# Mutational analysis of a minibinder against an ArsC family reductase

The target was an ArsC family reductase, and the sequence used may represent a single domain of the protein.

Target sequence: MIILYGIPNCDTVKKARAWLTAQGVNYQFHDFKKQGVPPERLAVWTQAAGWDKLLNRQGTTWRKLDPATQAAVHDAATAQTLMRANPSVIKRPVVEWDTGITLGFDVAGWAARVRT

The starting design was a helical minibinder of 82 residues.

Starting sequence: SNEEKAALNVLEEDLKSNLSEEQKARLRRFIERLRRLEERGEFGEEAVAMIWSYMVEADESDEGKSAVYARMIEEVEEALAQ

This is the structural model for those sequences.
Amino acid sequence: MIILYGIPNCDTVKKARAWLTAQGVNYQFHDFKKQGVPPERLAVWTQAAGWDKLLNRQGTTWRKLDPATQAAVHDAATAQTLMRANPSVIKRPVVEWDTGITLGFDVAGWAARVRT
Amino acid sequence: SNEEKAALNVLEEDLKSNLSEEQKARLRRFIERLRRLEERGEFGEEAVAMIWSYMVEADESDEGKSAVYARMIEEVEEALAQ
């Protein structure tokens, strides 16, 4: 089972979903806004990829946070707290494949996975 | 292919975004050219992969969709000319 986590109105998530559909790939969509950020999954993603890679510091949500809030994020625990409260700071989509996870939409990498 | 058709459909949705009328006209002409190539089987795997990658970059770039799409058009047309 492939599970794609994100926010449905996110342009990158919309594009990733369109791409999977075009490949004929079946997947389940998890909407962070309606269903929340599952704490147990977030912990697994953080351990697998690292909190610094999971936290999207390049996005506008992160950049709009005040400096004190940004400075408070310095380890896995503080990052997960921010991500549960602010799903938009999570690098999206997060995809759980049959084996492993990916962060973001990497067309070449995804093509290798689905065409194997 | 479905991947080529999906890429062009996504680009058409982006015509609704915050682009100038000049930029929309340029993007529209690009999409029309590529649809003709797709119908003739002349689109190509390299070009479609480039387009998907640029569309993702456009969502993430601070320089904005306009600049990224201008580069996309130039680079893809250069690749197709070869």

The site on the target comprised a polar patch formed by Asp11, Thr12 and Lys15, a helical surface running from Ala18 to Gln23, and a nonpolar region around Phe105 and Val107. All structures and binding effects described here were computed, and none was measured. Each mutant was made from, and compared with, the best design so far, termed the incumbent.

## 1. D62Q

Binder Asp62 lay in a loop and only grazed target Arg63. Once D62Q was introduced, the design was predicted to bind neither more tightly nor more weakly, and the starting design remained the incumbent. Gln62 brushed target Gln58 and Arg63, suggesting that charge at this peripheral position mattered little in this background.

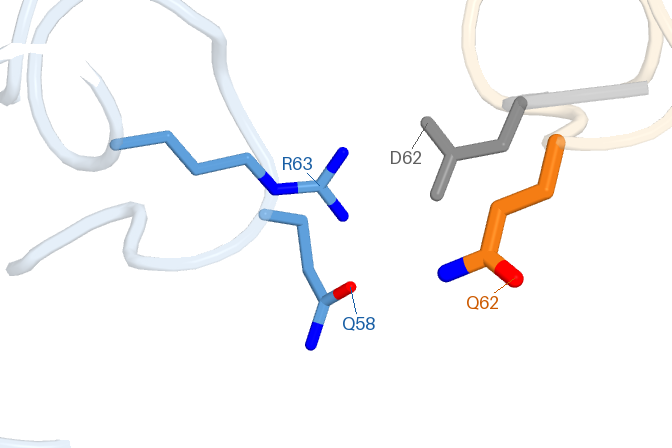
D62Q beside target Gln58 and Arg63, with the old side chain in gray, the new one in orange and target residues in blue. Dashes in these pictures mark polar contacts in a single prediction; some don't hold up in repeat predictions, and the text doesn't count them.

## 2. A6Y+M55Y

Binder Ala6, in helix 1, lightly touched target Ala18 and Ala22, while Met55, in helix 3, rested against target Lys15 and formed a backbone hydrogen bond to it. Relative to the incumbent, the predicted affinity of A6Y+M55Y was greatly lowered. No reliable binding pose emerged. Either tyrosine may have crowded the target helix, but their effects could not be separated.

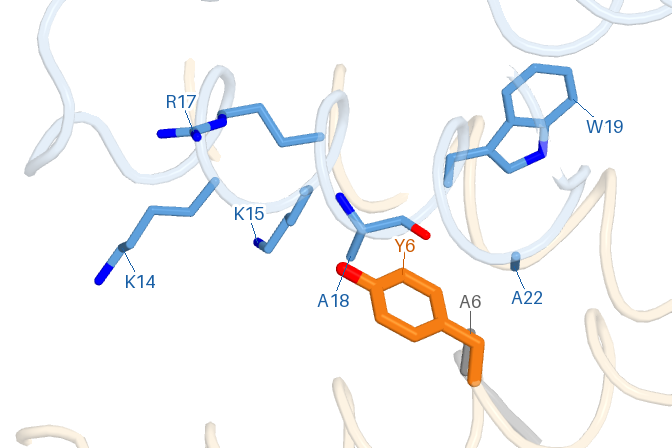
A6Y superimposed on the earlier design's pose, with target Lys14, Lys15, Arg17, Ala18, Trp19 and Ala22.

## 3. K65R

Binder Lys65, in helix 4, formed a salt bridge with target Asp11 and lay near the like charge of target Lys15. With K65R, the binder was expected to hold the target far less firmly. The complex could not be modelled with confidence. Positive charge alone was evidently insufficient, perhaps because the broader guanidinium group fitted this patch poorly.

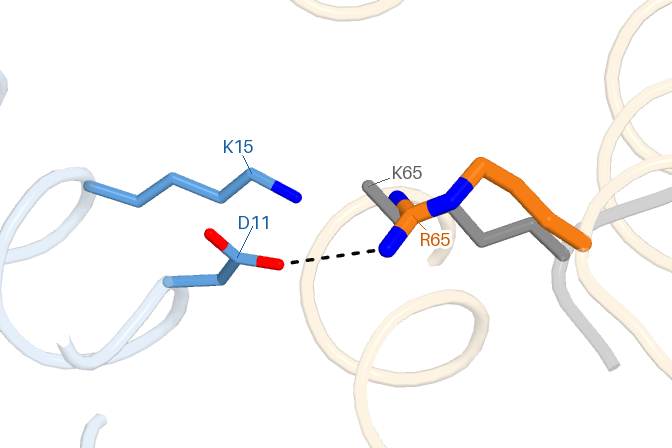
K65R with target Asp11 and Lys15.

## 4. D14E+D59E

Binder Asp14 (helix 1) and Asp59 (helix 3) both formed salt bridges with target Lys15. Asp59 also lay against target Asp11 and hydrogen-bonded to the side chain and backbone of target Thr12. In our computational screen, D14E+D59E was predicted to weaken binding severely. The binder's placement became uncertain. Glutamate keeps the charge but adds a methylene group, so the reach of one or both carboxylates probably mattered.

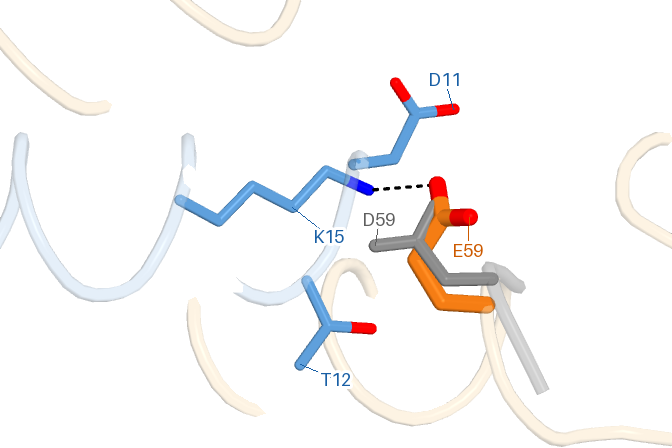
D59E with target Asp11, Thr12 and Lys15.

## 5. D14G

This mutation altered only binder Asp14, the helix 1 partner of target Lys15. Once D14G was introduced, the design became a much weaker binder in the prediction, with no dependable pose. Glycine cannot form the salt bridge and also tends to destabilize helices, and either effect could have been responsible.

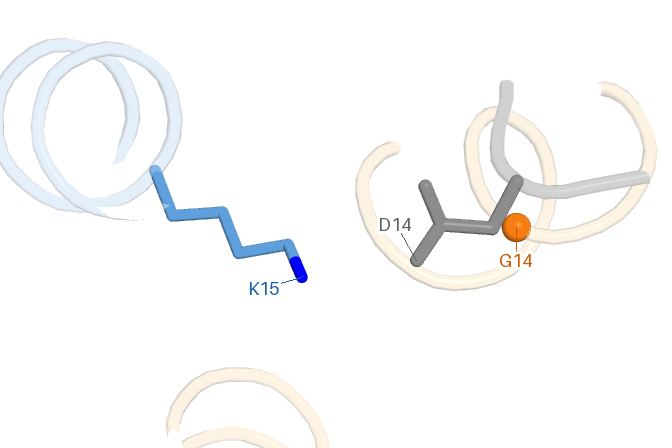
D14G overlaid on the earlier design's pose, with target Lys15.

## 6. K65Y

Here an aromatic residue replaced binder Lys65, which had paired with target Asp11. Computed affinity fell far below that of the incumbent, and no trustworthy arrangement of the chains was found. Together with K65R, this suggested that the position suited lysine's combination of positive charge and a slender, flexible chain.

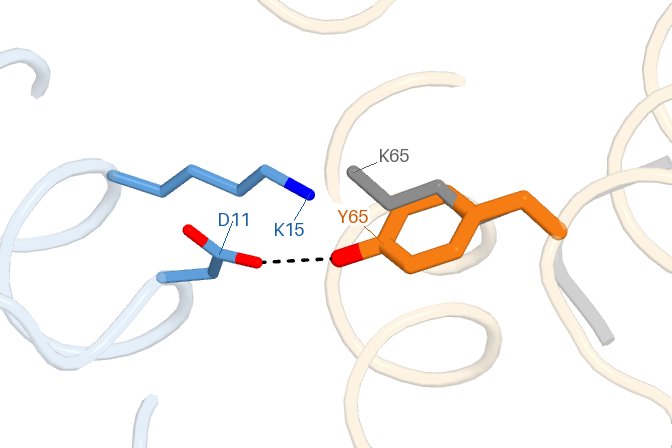
K65Y with target Asp11 and Lys15.

## 7. A6L+V56Y

Binder Ala6 skimmed target Ala18 and Ala22, and binder Val56, in helix 3, sat against target Phe105. With A6L+V56Y, the modelled binder held the target far less firmly. Its orientation was unresolved. Both mutations added bulk where the chains already met, making crowding plausible. Neither this mutant nor A6Y+M55Y, however, isolated the effect of enlarging Ala6.

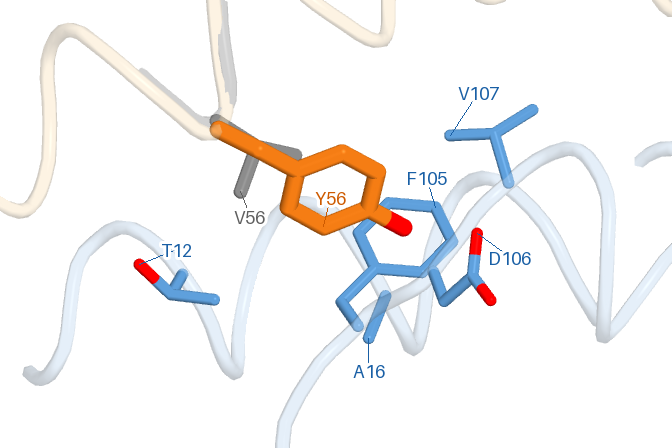
V56Y placed on the earlier design's pose, with target Thr12, Ala16, Phe105, Asp106 and Val107.

## 8. A25G+A49E

Neither Ala25 in binder helix 2 nor Ala49 in helix 3 made persistent contact with the target. A25G+A49E was predicted to weaken binding, so the starting design was again retained. The new residues also lacked stable contacts, leaving no direct explanation. Glycine may have loosened helix 2, or glutamate may have been ill suited to the nearby nonpolar target surface.

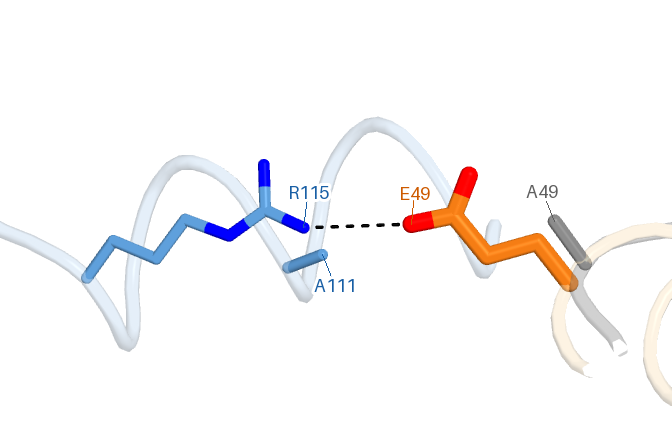
A49E with target Ala111 and Arg115.

## 9. A49L+I51V

Binder Ala49 and Ile51 both lay in helix 3 without consistently touching the target. Once A49L+I51V was introduced, the design was predicted to be a much tighter binder, and it became the incumbent.

Leu49 packed against target Val107 and Ala108, whereas Val51 made no lasting contact. Leucine probably reached a nonpolar patch that alanine was too short to cover, shielding more hydrophobic surface from water. Since the mutations were made together, a contribution from I51V could not be excluded.

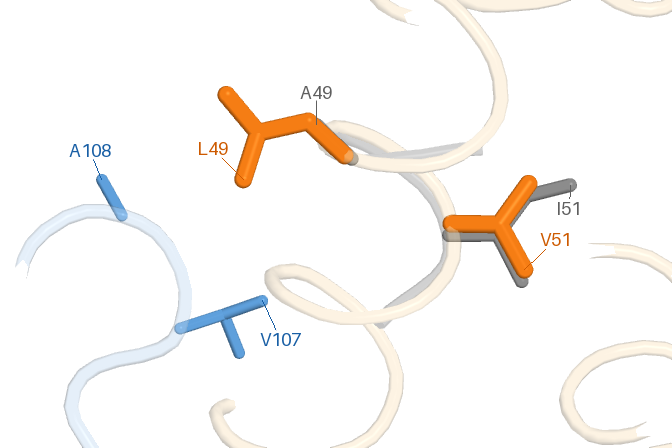
A49L+I51V with target Val107 and Ala108.

## 10. E3Y+W52I+S53W

Binder Glu3, in helix 1, hydrogen-bonded to target Trp19 and Gln23. In binder helix 3, Trp52 nestled among target Lys15, Trp19, Phe105 and Val107, and Ser53 just reached that same valine. Relative to the incumbent, the triple mutant had sharply lowered predicted affinity. No credible pose remained. Loss of the broad indole ring at position 52 was a plausible cause, although either new aromatic residue might also have interfered.

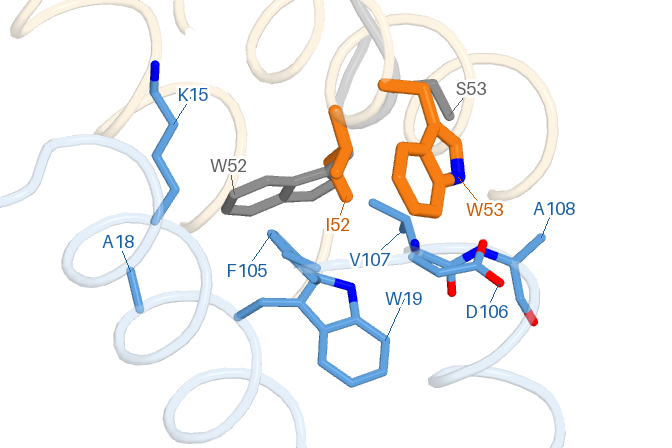
W52I+S53W superimposed on the earlier design's pose, with target Lys15, Ala18, Trp19, Phe105, Asp106, Val107 and Ala108.

## 11. Y69L

Binder Tyr69, in helix 4, made only glancing contact with target Lys15. With Y69L, the binder was predicted to hold the target less firmly, and the mutation was not kept. Leu69 had no regular target contact. So marginal a loss hardly explained the result, and the tyrosine ring may instead have supported neighbouring binder side chains.

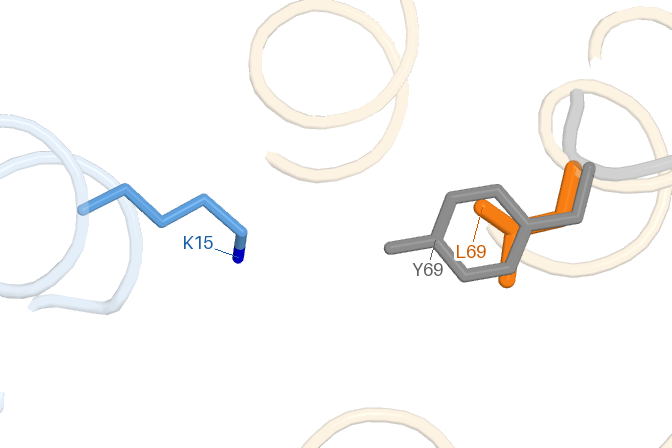
Y69L with target Lys15.

## 12. K65I+Y69L

In this incumbent, binder Lys65 only brushed target Asp11, as binder Tyr69 did target Lys15. In our screen, K65I+Y69L was predicted to weaken binding greatly. The chains adopted no reliable arrangement. Because the loss exceeded that for Y69L alone, K65I appeared to carry a cost of its own, despite the faint contact made by the lysine.

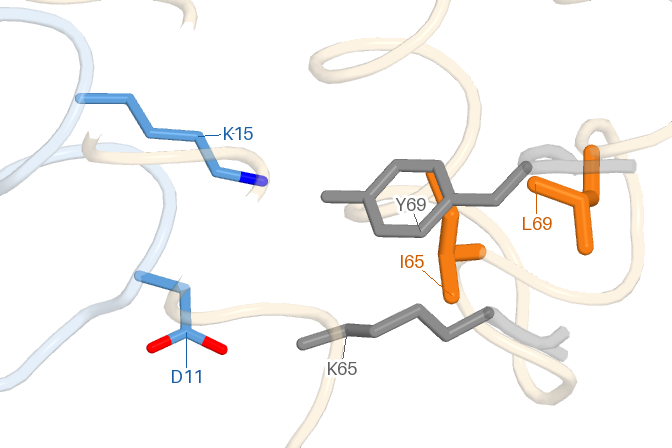
K65I+Y69L with target Asp11 and Lys15.

## 13. E3V+V48A+E78R

Binder Glu3 leaned on target Trp19 and hydrogen-bonded to it and to target Gln23. Binder Val48 (helix 3) and Glu78 (helix 4) had no sustained target contacts. Once E3V+V48A+E78R was introduced, predicted binding became tighter, and all three mutations were carried forward.

Val3 lay against target Ala22 and Gln23, while Ala48 and Arg78 did not engage the target. Exposed hydrogen bonds compete with water, so exchanging them for compact nonpolar packing may have helped. Indirect effects of the other two mutations remained possible.

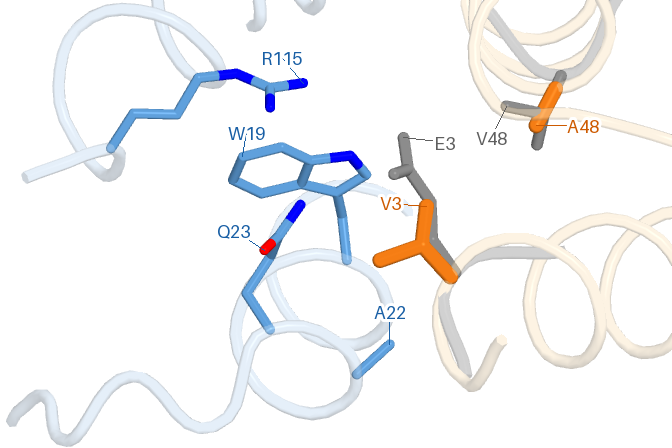
E3V+V48A with target Trp19, Ala22, Gln23 and Arg115.

## 14. M55Y+D59Q

Binder Met55 rested on target Lys15, and binder Asp59 linked that lysine with target Thr12. The computed affinity of M55Y+D59Q was far lower than the incumbent's, and its binding mode was undefined. Neutral glutamine could not preserve the salt bridge, while tyrosine may have been too bulky, as was possible in A6Y+M55Y. Neither mutation was examined alone.

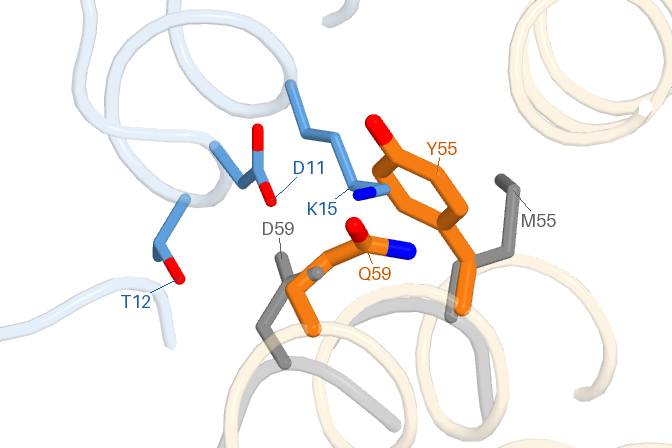
M55Y+D59Q overlaid on the earlier design's pose, with target Asp11, Thr12 and Lys15.

## 15. E45S+L49Y+D62E

In binder helix 3, Glu45 had no stable target contact and Leu49 covered target Val107 and Ala108. Binder Asp62 by now formed a salt bridge with target Arg63. With E45S+L49Y+D62E, the binder was expected to hold the target less firmly, and the incumbent stood.

Tyr49 covered the same patch and Ser45 remained unengaged, but Glu62 lost the salt bridge and merely grazed target Gln58. Elsewhere, binder Met55 regained its backbone hydrogen bond to target Lys15, and binder Lys65 its salt bridge with target Asp11. These gains apparently failed to offset the costs, which may have included the lost ion pair or a poorer fit of tyrosine.

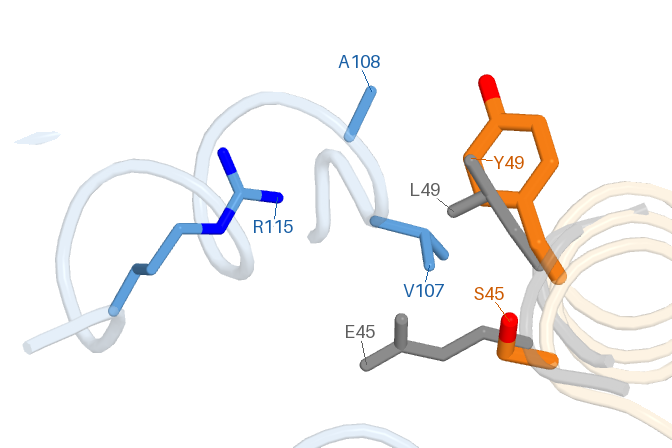
E45S+L49Y with target Val107, Ala108 and Arg115.

## 16. A79V

Binder Ala79 lay near the end of helix 4, away from the target. In our computational screen, A79V was predicted to strengthen binding, and this mutant became the incumbent. Val79 likewise made no steady contact, so the interface offered no explanation. Altered packing within the binder was one possibility.

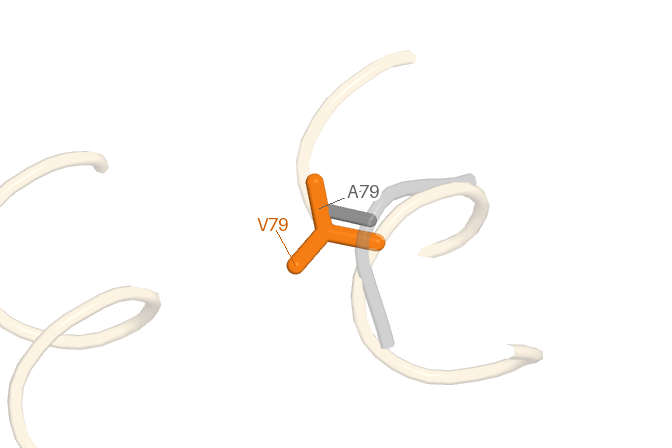
A79V, with no target residue close enough to be drawn.

## 17. V3E+W52Y+D59E

Binder Val3 contacted target Ala22 and Gln23, binder Trp52 lay among target Lys15, Ala18, Trp19 and Val107, and binder Asp59 bonded to target Thr12 and Lys15. Once V3E+W52Y+D59E was introduced, predicted binding became far weaker, and the mutant was discarded. No convincing pose was obtained. Glu3 had been compatible with a defined complex in earlier designs, so the smaller ring at position 52 or the longer acid at position 59 seemed the likelier cause.

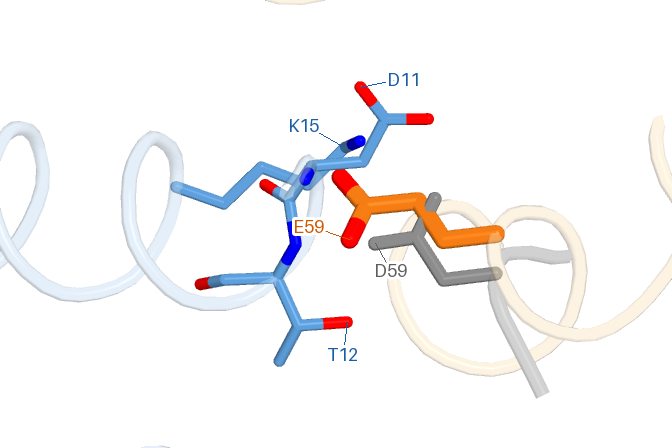
D59E placed on the earlier design's pose, with target Asp11, Thr12 and Lys15.

## The final design and the preferences of the site

The best design overall was mutant 16, carrying E3V+V48A+A49L+I51V+E78R+A79V. It was predicted to bind far more strongly than the starting design, and its interface was modelled with confidence.

Final sequence: SNVEKAALNVLEEDLKSNLSEEQKARLRRFIERLRRLEERGEFGEEAALMVWSYMVEADESDEGKSAVYARMIEEVERVLAQ

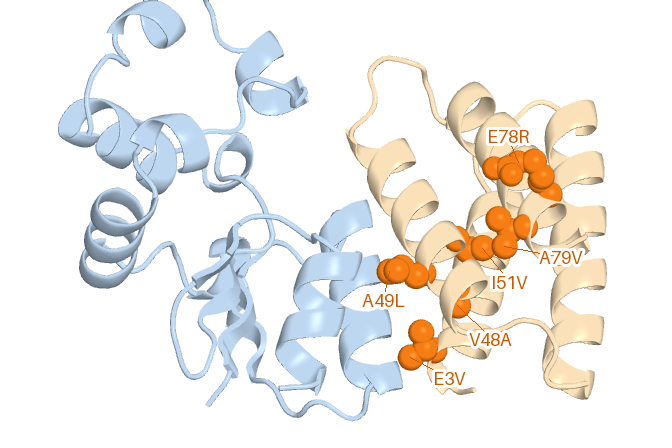
The final complex, with the target in pale blue, the binder in pale orange and side chains that differ from the start as orange spheres.

The predictions favored an interface carried mainly by binder helix 3. At its polar end, a short carboxylate, Asp59, engaged target Thr12 and Lys15 despite the nearby like charge of target Asp11. Further along, the large aromatic Trp52 spanned target Lys15, Ala18, Trp19 and Val107. Both binder residues were only ever mutated alongside others, so their importance was inferred partly from their contacts.

Around these, the predictions favored medium-sized nonpolar side chains on the binder: Leu49 on target Val107 and Ala108, Val56 on target Phe105, Val10 and Met55 along target Lys15, and Val3 on target Ala22 and Gln23. At the rim, binder Glu60 and Asp62 supplied acidic partners for target Lys91 and Arg63, respectively. Single mutations also argued for retaining binder Asp14, Lys65 and Tyr69, although none was among the principal final contacts.

The predictions disfavored replacing binder Lys65, even with arginine, as well as combinations that enlarged Ala6, put tyrosine at position 55 or 56, shrank Trp52, or lengthened or neutralized Asp59. Overall, they favored preserving the geometry around target Lys15 while extending aliphatic packing at the edges of the site.